The binder covers two kinds of surface on complement C1q-like protein 4 from Saccostrea: a long helix studded with hydrophobic and charged side chains, and a more polar patch of strands and loops.

The target's sequence is: MTSGEVADHSDNFGQFILTLEERVNALEIELTSLKSKLNEENAIRKCECINPVLKKDPQAKNVMADSNRHKKFLIVPTSTDGDKVAFYGYVSGDEFASGRQHIVDFDVIQTNIGNGFHTLSGMFIAPHPGLYVFTWVIQSTWTGIVYTQLMRNSEVVGEVVSDSTHTNEFHSATGIVVTQLNQGDEVYVRRNPNQPSSGHIISRDGYRSSFSGWKI

The starting binder, a 72-residue miniprotein with two helices, is: PNARQLDAGMDINSKLDGAEKRAAALAAALEDGDEEVSADVLERALDRLRDKFDDIQAEFRALVASIRESNQ

Here is the predicted structure of the unmutated complex.
């Protein structure tokens, strides 16, 4: 493929394709840079773990032995509502239902009490052990069928399909799961890799594909 | 360009907007060194972004191939 071949046939469309090519190439360079930065950060963390004394010298100070001084600053009680957990987010735009990327991209967060949901990874990480409810809504339209799963760590704990293959209307499917979690357990919605999803996960004003959860 | 090619280009454009926003958010998270975002979360976020990019790249290559065939 060549950019010159595309440009010869339509000035507006050819320029659009060239712009897309530039953005694809730039994004690849950016991803390579991010990978390098992440690897550097991981190497620094390994060094600090192996040799914590080299990190800095004040860790061994005895300030805590003398620190019971009078202060006006009061610490908020730790037990009031401290274990409340709830989140709600949605997909900001239509997303392919096929391809290598399986985790559904709930990239907008409107509720994140307890800070368990991480848009960077698309995952909820349980900040407290307990019994949780999760629900997700997947929208589809006449061009597709979307199979999704709720994952707890590596285990499938719920499944739903939104099937529009025989209609020219929007459909929505809602999954609901109640499950016990340990602190640190990861919960996320993914496309079922063993089913032939097609078309798009639809998410537009008025009919968002969404993901919510709360601790009981 | 036919209707399918134009639609594919618009889809790629929209997905690039999302992926670029994700890359910027990840870059900001790496610079800030936020203690609430673990190394595992960052690594999964980067893997997820790479998968999204690979899909976009494959779609772009398919679009260019479709354009080339139309010009034959």
């Amino acid at each position: 493929m060549t950019s010159g071949e595309v440009a010869d046939h339509s000035d507006n469309f050819g320029q659009f394709i060239l712009t897309l090519e530039e953005r694809v190439n730039a994004l690849e360079i950016e991803l390579t840079s991010l990978k390098s930065k992440l690897n550097e950060e991981n190497a620094i963390r390994k060094c600090e773990c192996i040799n914590p004394v080299l990190k800095k010298d004040p860790q061994a100070k005895n300030v805590m032995a003398d620190s019971n001084r009078h202060k006006k600053f009061l610490i908020v009680p730790t037990s009031t509502d401290g274990d409340k957990v709830a989140f709600y987010g949605y997909v900001s735009g239509d997303e392919f239902a096929s391809g290598r990327q399986h985790i559904v991209d709930f990239d907008v967060i409107q509720t994140n009490i307890g800070n368990g949901f991480h848009t960077l990874s698309g995952m909820f990480i349980a900040p407290h052990p307990g019994l949780y409810v999760f629900t997700w809504v997947i929208q589809s339209t006449w061009t597709g069928i979307v199979y999704t799963q709720l994952m707890r760590n590596s285990e499938v704990v719920g499944e739903v399909v939104s099937d529009s293959t025989h209609t020219n209307e929007f459909h929505s499917a809602t999954g609901i799961v109640v499950t016990q979690l340990n602190q640190g357990d990861e919960v996320y919605v993914r496309r079922n890799p063993n089913q032939p999803s097609s078309g798009h996960i639809i998410s537009r004003d008025g009919y968002r594909s969404s993901f919510s959860g709360w601790k009981i | 360009p036919n209707a399918r090619q134009l639609d594919a280009g618009m889809d790629i454009n929209s997905k690039l907007d999302g992926a670029e926003k994700r890359a910027a958010a990840l870059a900001a998270a790496l610079e800030d060194g936020d203690e609430e975002v673990s190394a595992d979360v960052l690594e999964r976020a980067l893997d997820r972004l790479r998968d999204k990019f690979d899909d976009i790249q494959a779609e772009f290559r398919a679009l260019v191939a479709s354009i080339r065939e139309s010009n034959q």

Every structure and binding effect here is computed by a model, not measured. Each step makes swaps in the binder and compares the result with the parent, the best design so far.

## Step 1: positions 10 and 49

Would M10Q/L49G change how the binder holds the target? Essentially no, by prediction. Binder position 10 only grazes target Phe16 with either residue. Gly49 gives up most of the leucine's contact with target Leu31, which appears dispensable here. The parent stays.

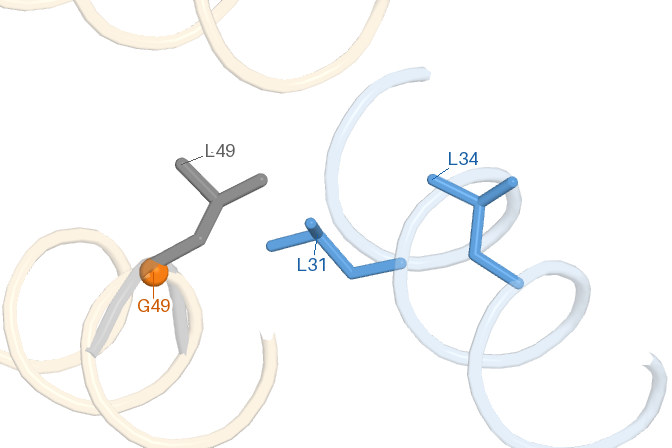
L49G beside target Leu31 and Leu34, with the old side chain gray, the new residue orange and the target's residues blue. Throughout, dashed lines are the polar contacts of just the one model drawn; a bond that most other predictions lack is treated as absent in the text.

## Step 2: positions 23 and 53

True or false: A23Y/F53Y changes binding very little? True, in the model. The binder's Tyr23 reaches target Leu27, Glu30 and Leu34. Its Tyr53 keeps the phenylalanine's contacts and adds hydrogen bonds to target Glu28 and the Val24 backbone. These additions bring no clear gain, and neither swap is kept.

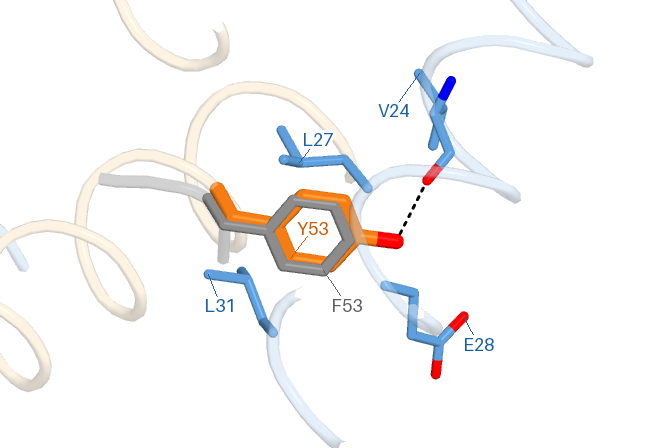
F53Y among target Val24, Leu27, Glu28 and Leu31.

## Step 3: positions 25, 50 and 54

Might A25I/R50V/D54S make this a weaker binder? No, the prediction is equivalent. The binder's Ile25, like alanine, only brushes target Leu120. Its Val50 and Ser54 give up salt bridges to target Glu28 and Arg100, so those ion pairs seem expendable. The parent stands.

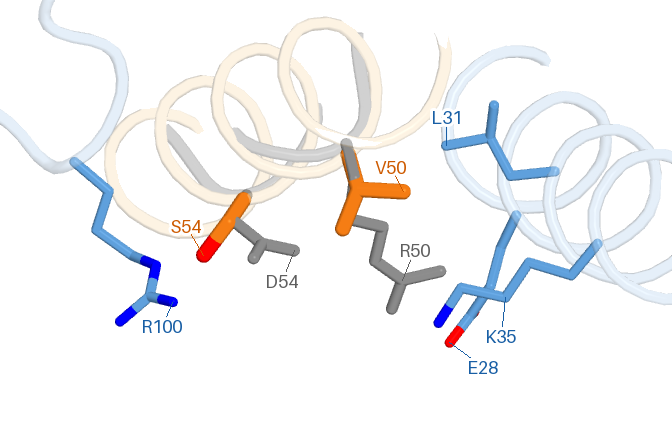
R50V and D54S with target Glu28, Leu31, Lys35 and Arg100.

## Step 4: positions 22 and 25

Suppose R22K/A25K were present: would binding suffer? No, it is predicted to be about as good. The binder's Lys22 preserves arginine's salt bridge to target Asp105 and hydrogen bond to the Thr119 backbone, so either positive residue seems to serve. Its Lys25 hardly meets the target. The parent is unchanged.

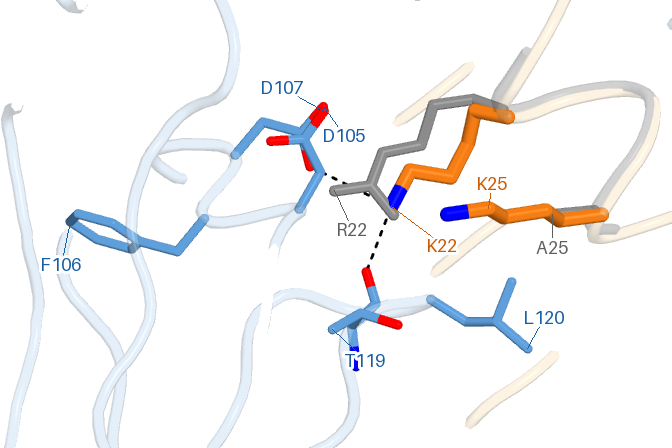
R22K and A25K near target Asp105, Asp107, Thr119 and Leu120.

## Step 5: positions 36 and 45

Would E36Y/A45T leave the binder holding on any differently? Not appreciably, the model says. Tyr36, in the binder's loop, finds new contacts with target Lys72 and Ile75. The binder's Thr45 adds a hydrogen bond to the target's Leu120 backbone, while its Arg48 loses one to Thr119, possibly offsetting the gain. Both swaps are dropped.

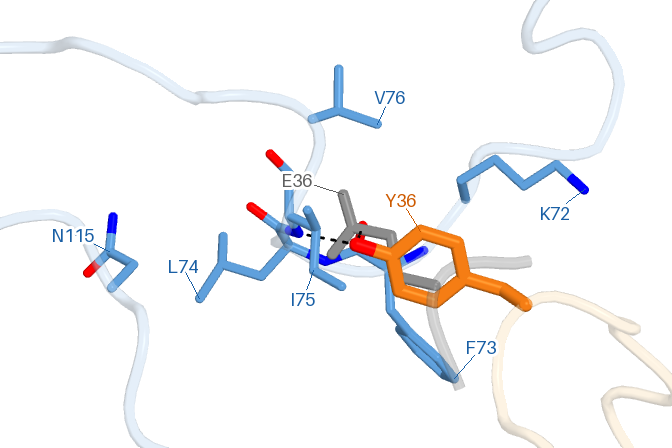
E36Y near target Lys72 and Ile75.

## Step 6: positions 17, 20 and 39

Is it true that D17Q/E20Q/A39E makes little difference? Yes, as computed. The binder loses its salt bridges to target Arg23, although Gln20 retains a hydrogen bond there. Its Glu39 hydrogen-bonds to target Asn42, where alanine lay against Arg45. Neutral partners for Arg23 appear tolerable, and the parent remains.

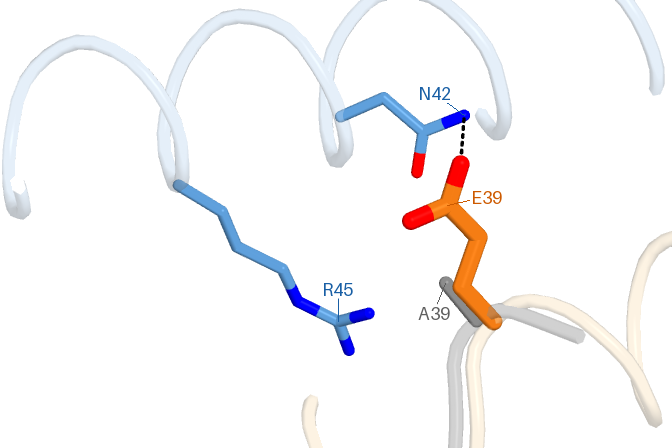
A39E with target Asn42 and Arg45.

## Step 7: positions 53 and 58

Could F53R/A58D weaken the binder? It is predicted to bind more strongly, in fact. The long stem of the binder's Arg53 keeps phenylalanine's contact with target Leu27 and Leu31, while its charged tip pairs with Glu28. The binder's Asp58, replacing an idle alanine, takes over from its Asp54 in bridging to target Arg100. Either charge match may be responsible. This design becomes the parent.

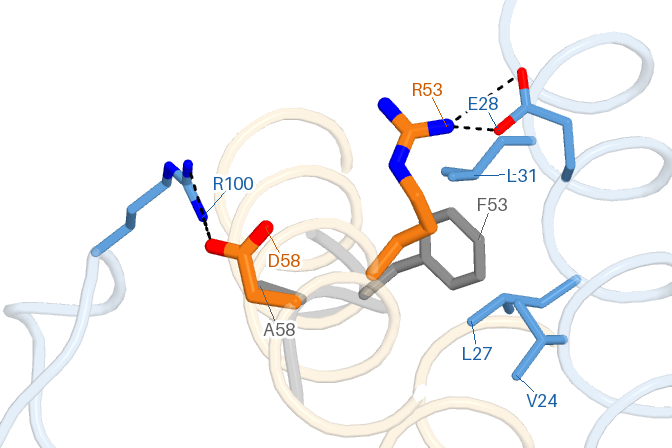
F53R and A58D with target Val24, Leu27, Glu28, Leu31 and Arg100.

## Step 8: positions 30, 44 and 60

Suppose the binder carried L30V/R44Y/F60Y: would it bind more poorly? Yes, by prediction. Its shorter Val30 pulls back from target Lys37, Leu38 and Glu41, and its Tyr44 cannot keep arginine's salt bridge to target Glu186. These losses plausibly outweigh the new hydrogen bond from binder Tyr60 to target Glu21. The parent stays.

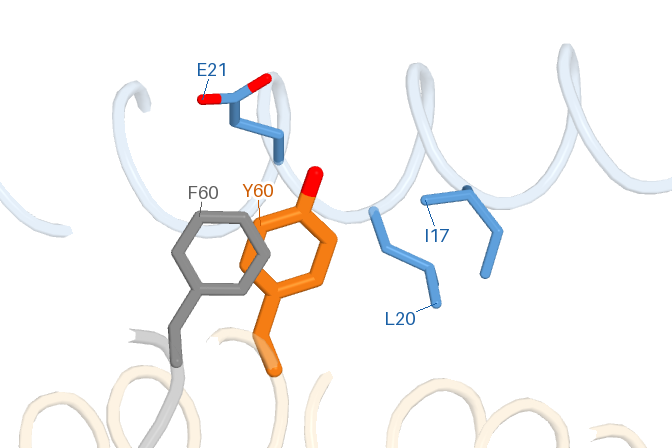
F60Y beside target Ile17, Leu20 and Glu21.

## Step 9: positions 5, 9 and 48

Would Q5K/G9E/R48E alter binding? Yes, modelled binding weakens. The binder's Arg48 paired with target Asp105 and hydrogen-bonded to the backbone from Thr119 to Ser121. Glu48, which shares the aspartate's charge, turns to target His102 and Ile103. Binder Glu9 presses against target Phe13 and Phe16, while Lys5 makes no lasting contact. The whole binder shifts, making blame hard to place. Nothing carries forward.

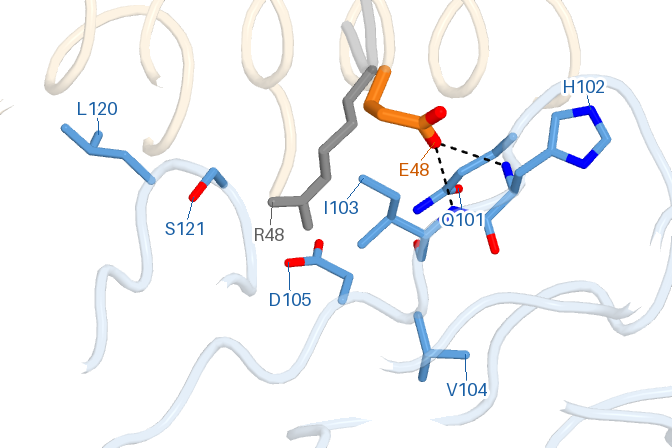
R48E near target His102, Ile103, Asp105 and Ser121.

## Step 10: positions 6 and 25

True or false: L6I/A25S has little effect? True, according to the prediction. The binder's Ile6 loosens leucine's contact with target Phe13, and its Ser25 skims target Leu120 as alanine did. Both positions seem peripheral, and the parent is retained.

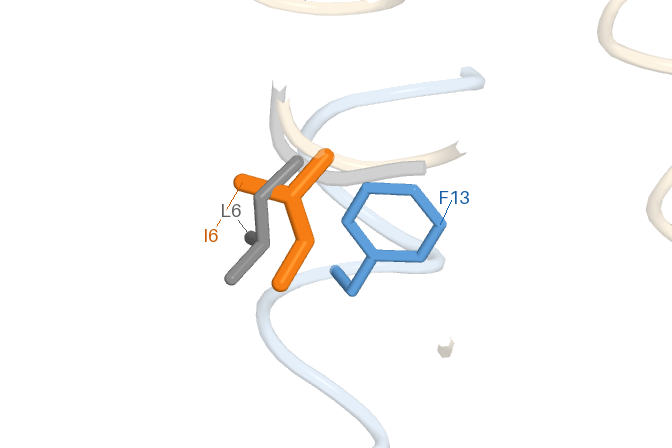
L6I beside target Phe13.

## Step 11: positions 41 and 48

Might V41M/R48Y make a weaker binder? Yes, weaker in the model. The binder's Met41 touches target Ile125 instead of His118. Its Tyr48 hydrogen-bonds to target Asp105 but loses arginine's salt bridge and backbone bonds. The rigid ring may suit this polar patch poorly, though the methionine could equally be responsible. Neither is kept.

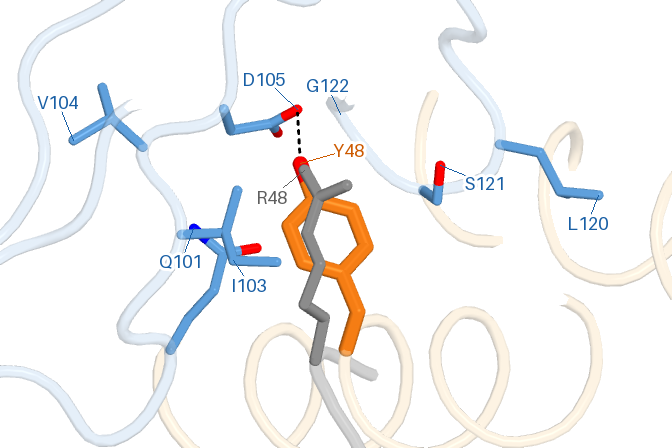
R48Y among target Gln101, Ile103, Asp105 and Ser121.

## Step 12: positions 41 and 58

If V41Y/D58R were introduced, would binding be poorer? Yes, the model expects so. The binder's bulky Tyr41 leaves target His118 for Asp57, Pro58, Leu120 and Ser121, and the binder shifts. Its Arg58 cannot pair with target Arg100 and rests against Phe96. Added bulk and reversed charge are both plausible causes. The parent stands.

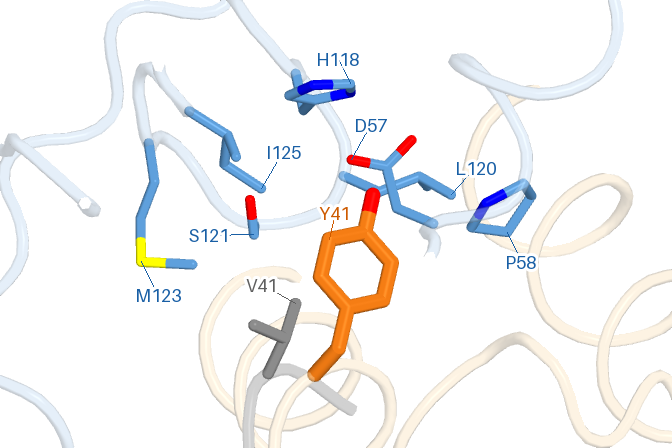
V41Y with target Asp57, Pro58, His118, Leu120 and Ser121.

## Step 13: positions 59 and 67

Would E59K/I67V make any difference? Yes, predicted binding falls. The binder's Lys59 loses glutamate's contact with target Phe96, and its smaller Val67 leaves target Ile17 and scarcely reaches Phe13. Binder Asp55 also loses its hydrogen bond to the target's Arg100 backbone. Thinner coverage of the aromatic rings may explain the decline, and the swaps are discarded.

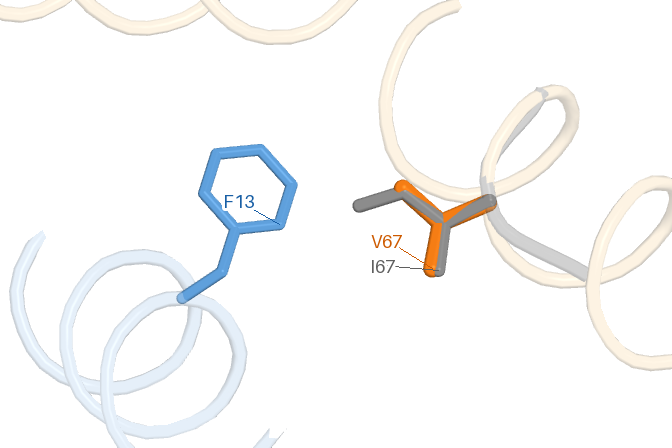
I67V near target Phe13, with the old binder laid onto the new pose.

## Step 14: positions 39 and 48

Is it true that A39L/R48N changes binding very little? No, computed binding improves. The binder's Leu39 settles against target Glu41, Asn42 and Arg45, filling space that alanine left open. Its Asn48 gives up the salt bridge to target Asp105 and hydrogen-bonds to the Ile103 backbone, so arginine is not essential here. A compact, neutral side chain may fit better than glutamate or tyrosine, but each arrived with other swaps. This is the new parent.

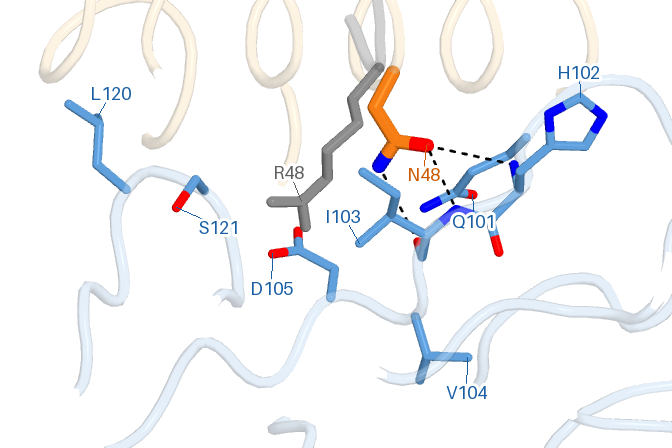
R48N near target Gln101, Ile103 and Asp105.

## Step 15: positions 18, 22 and 25

Might G18R/R22K/A25K weaken binding? On the contrary, it is predicted to strengthen it. Where glycine made no steady contact, the binder's Arg18 forms salt bridges with target Glu95 and Asp107, and hydrogen bonds with Ser92 and the Asp94 backbone. Its Lys22 keeps the bridge to target Asp105, and Lys25 stays marginal. Since R22K/A25K changed little on an earlier parent, Arg18 is the likeliest source of the gain. All three are kept.

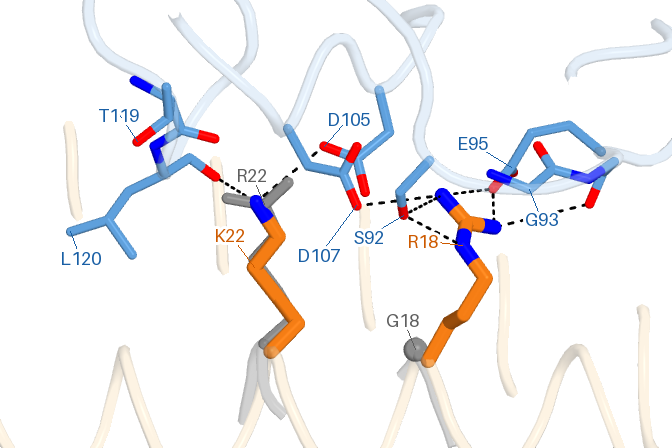
R22K and G18R with target Ser92, Asp94, Glu95, Asp105 and Asp107.

## What this target asks of a binder

The best design carries G18R/R22K/A25K/A39L/R48N/F53R/A58D and is predicted to bind far better than the start.

Its sequence is: PNARQLDAGMDINSKLDRAEKKAAKLAAALEDGDEEVSLDVLERALDNLRDKRDDIQDEFRALVASIRESNQ

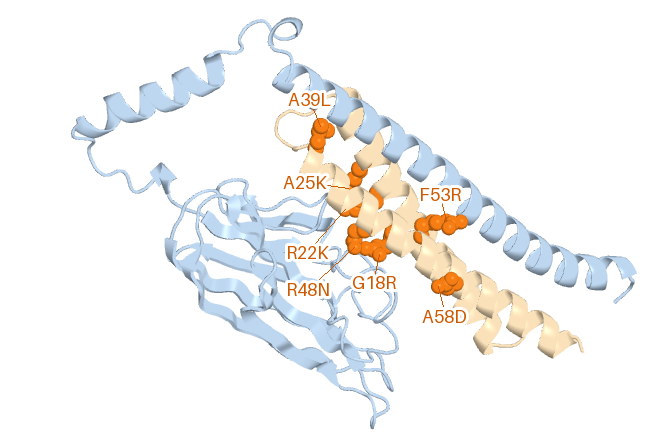
The final complex, with the target pale blue, the binder pale orange and side chains that differ from the start as orange spheres.

Along the target's helix, the predictions favor hydrophobic cover from binder Leu16, Leu30, Leu39, Leu46, Phe60 and Ile67, with Arg53 combining a greasy stem and a charge for target Glu28.

On the strands and loops, they favor matched charges: binder Arg18 for target Glu95 and Asp107, lysine or arginine at 22 for Asp105, Arg44 for Glu186, and Asp58 for Arg100. A small polar residue at binder position 48 suits the exposed backbone of target Ile103.

In the binder, they argue against shortening 30 or 67, enlarging 41, placing tyrosine at 44 or 48 or glutamate at 48, and putting positive charge at 58 or 59. Each warning comes from combined swaps, so none is established alone.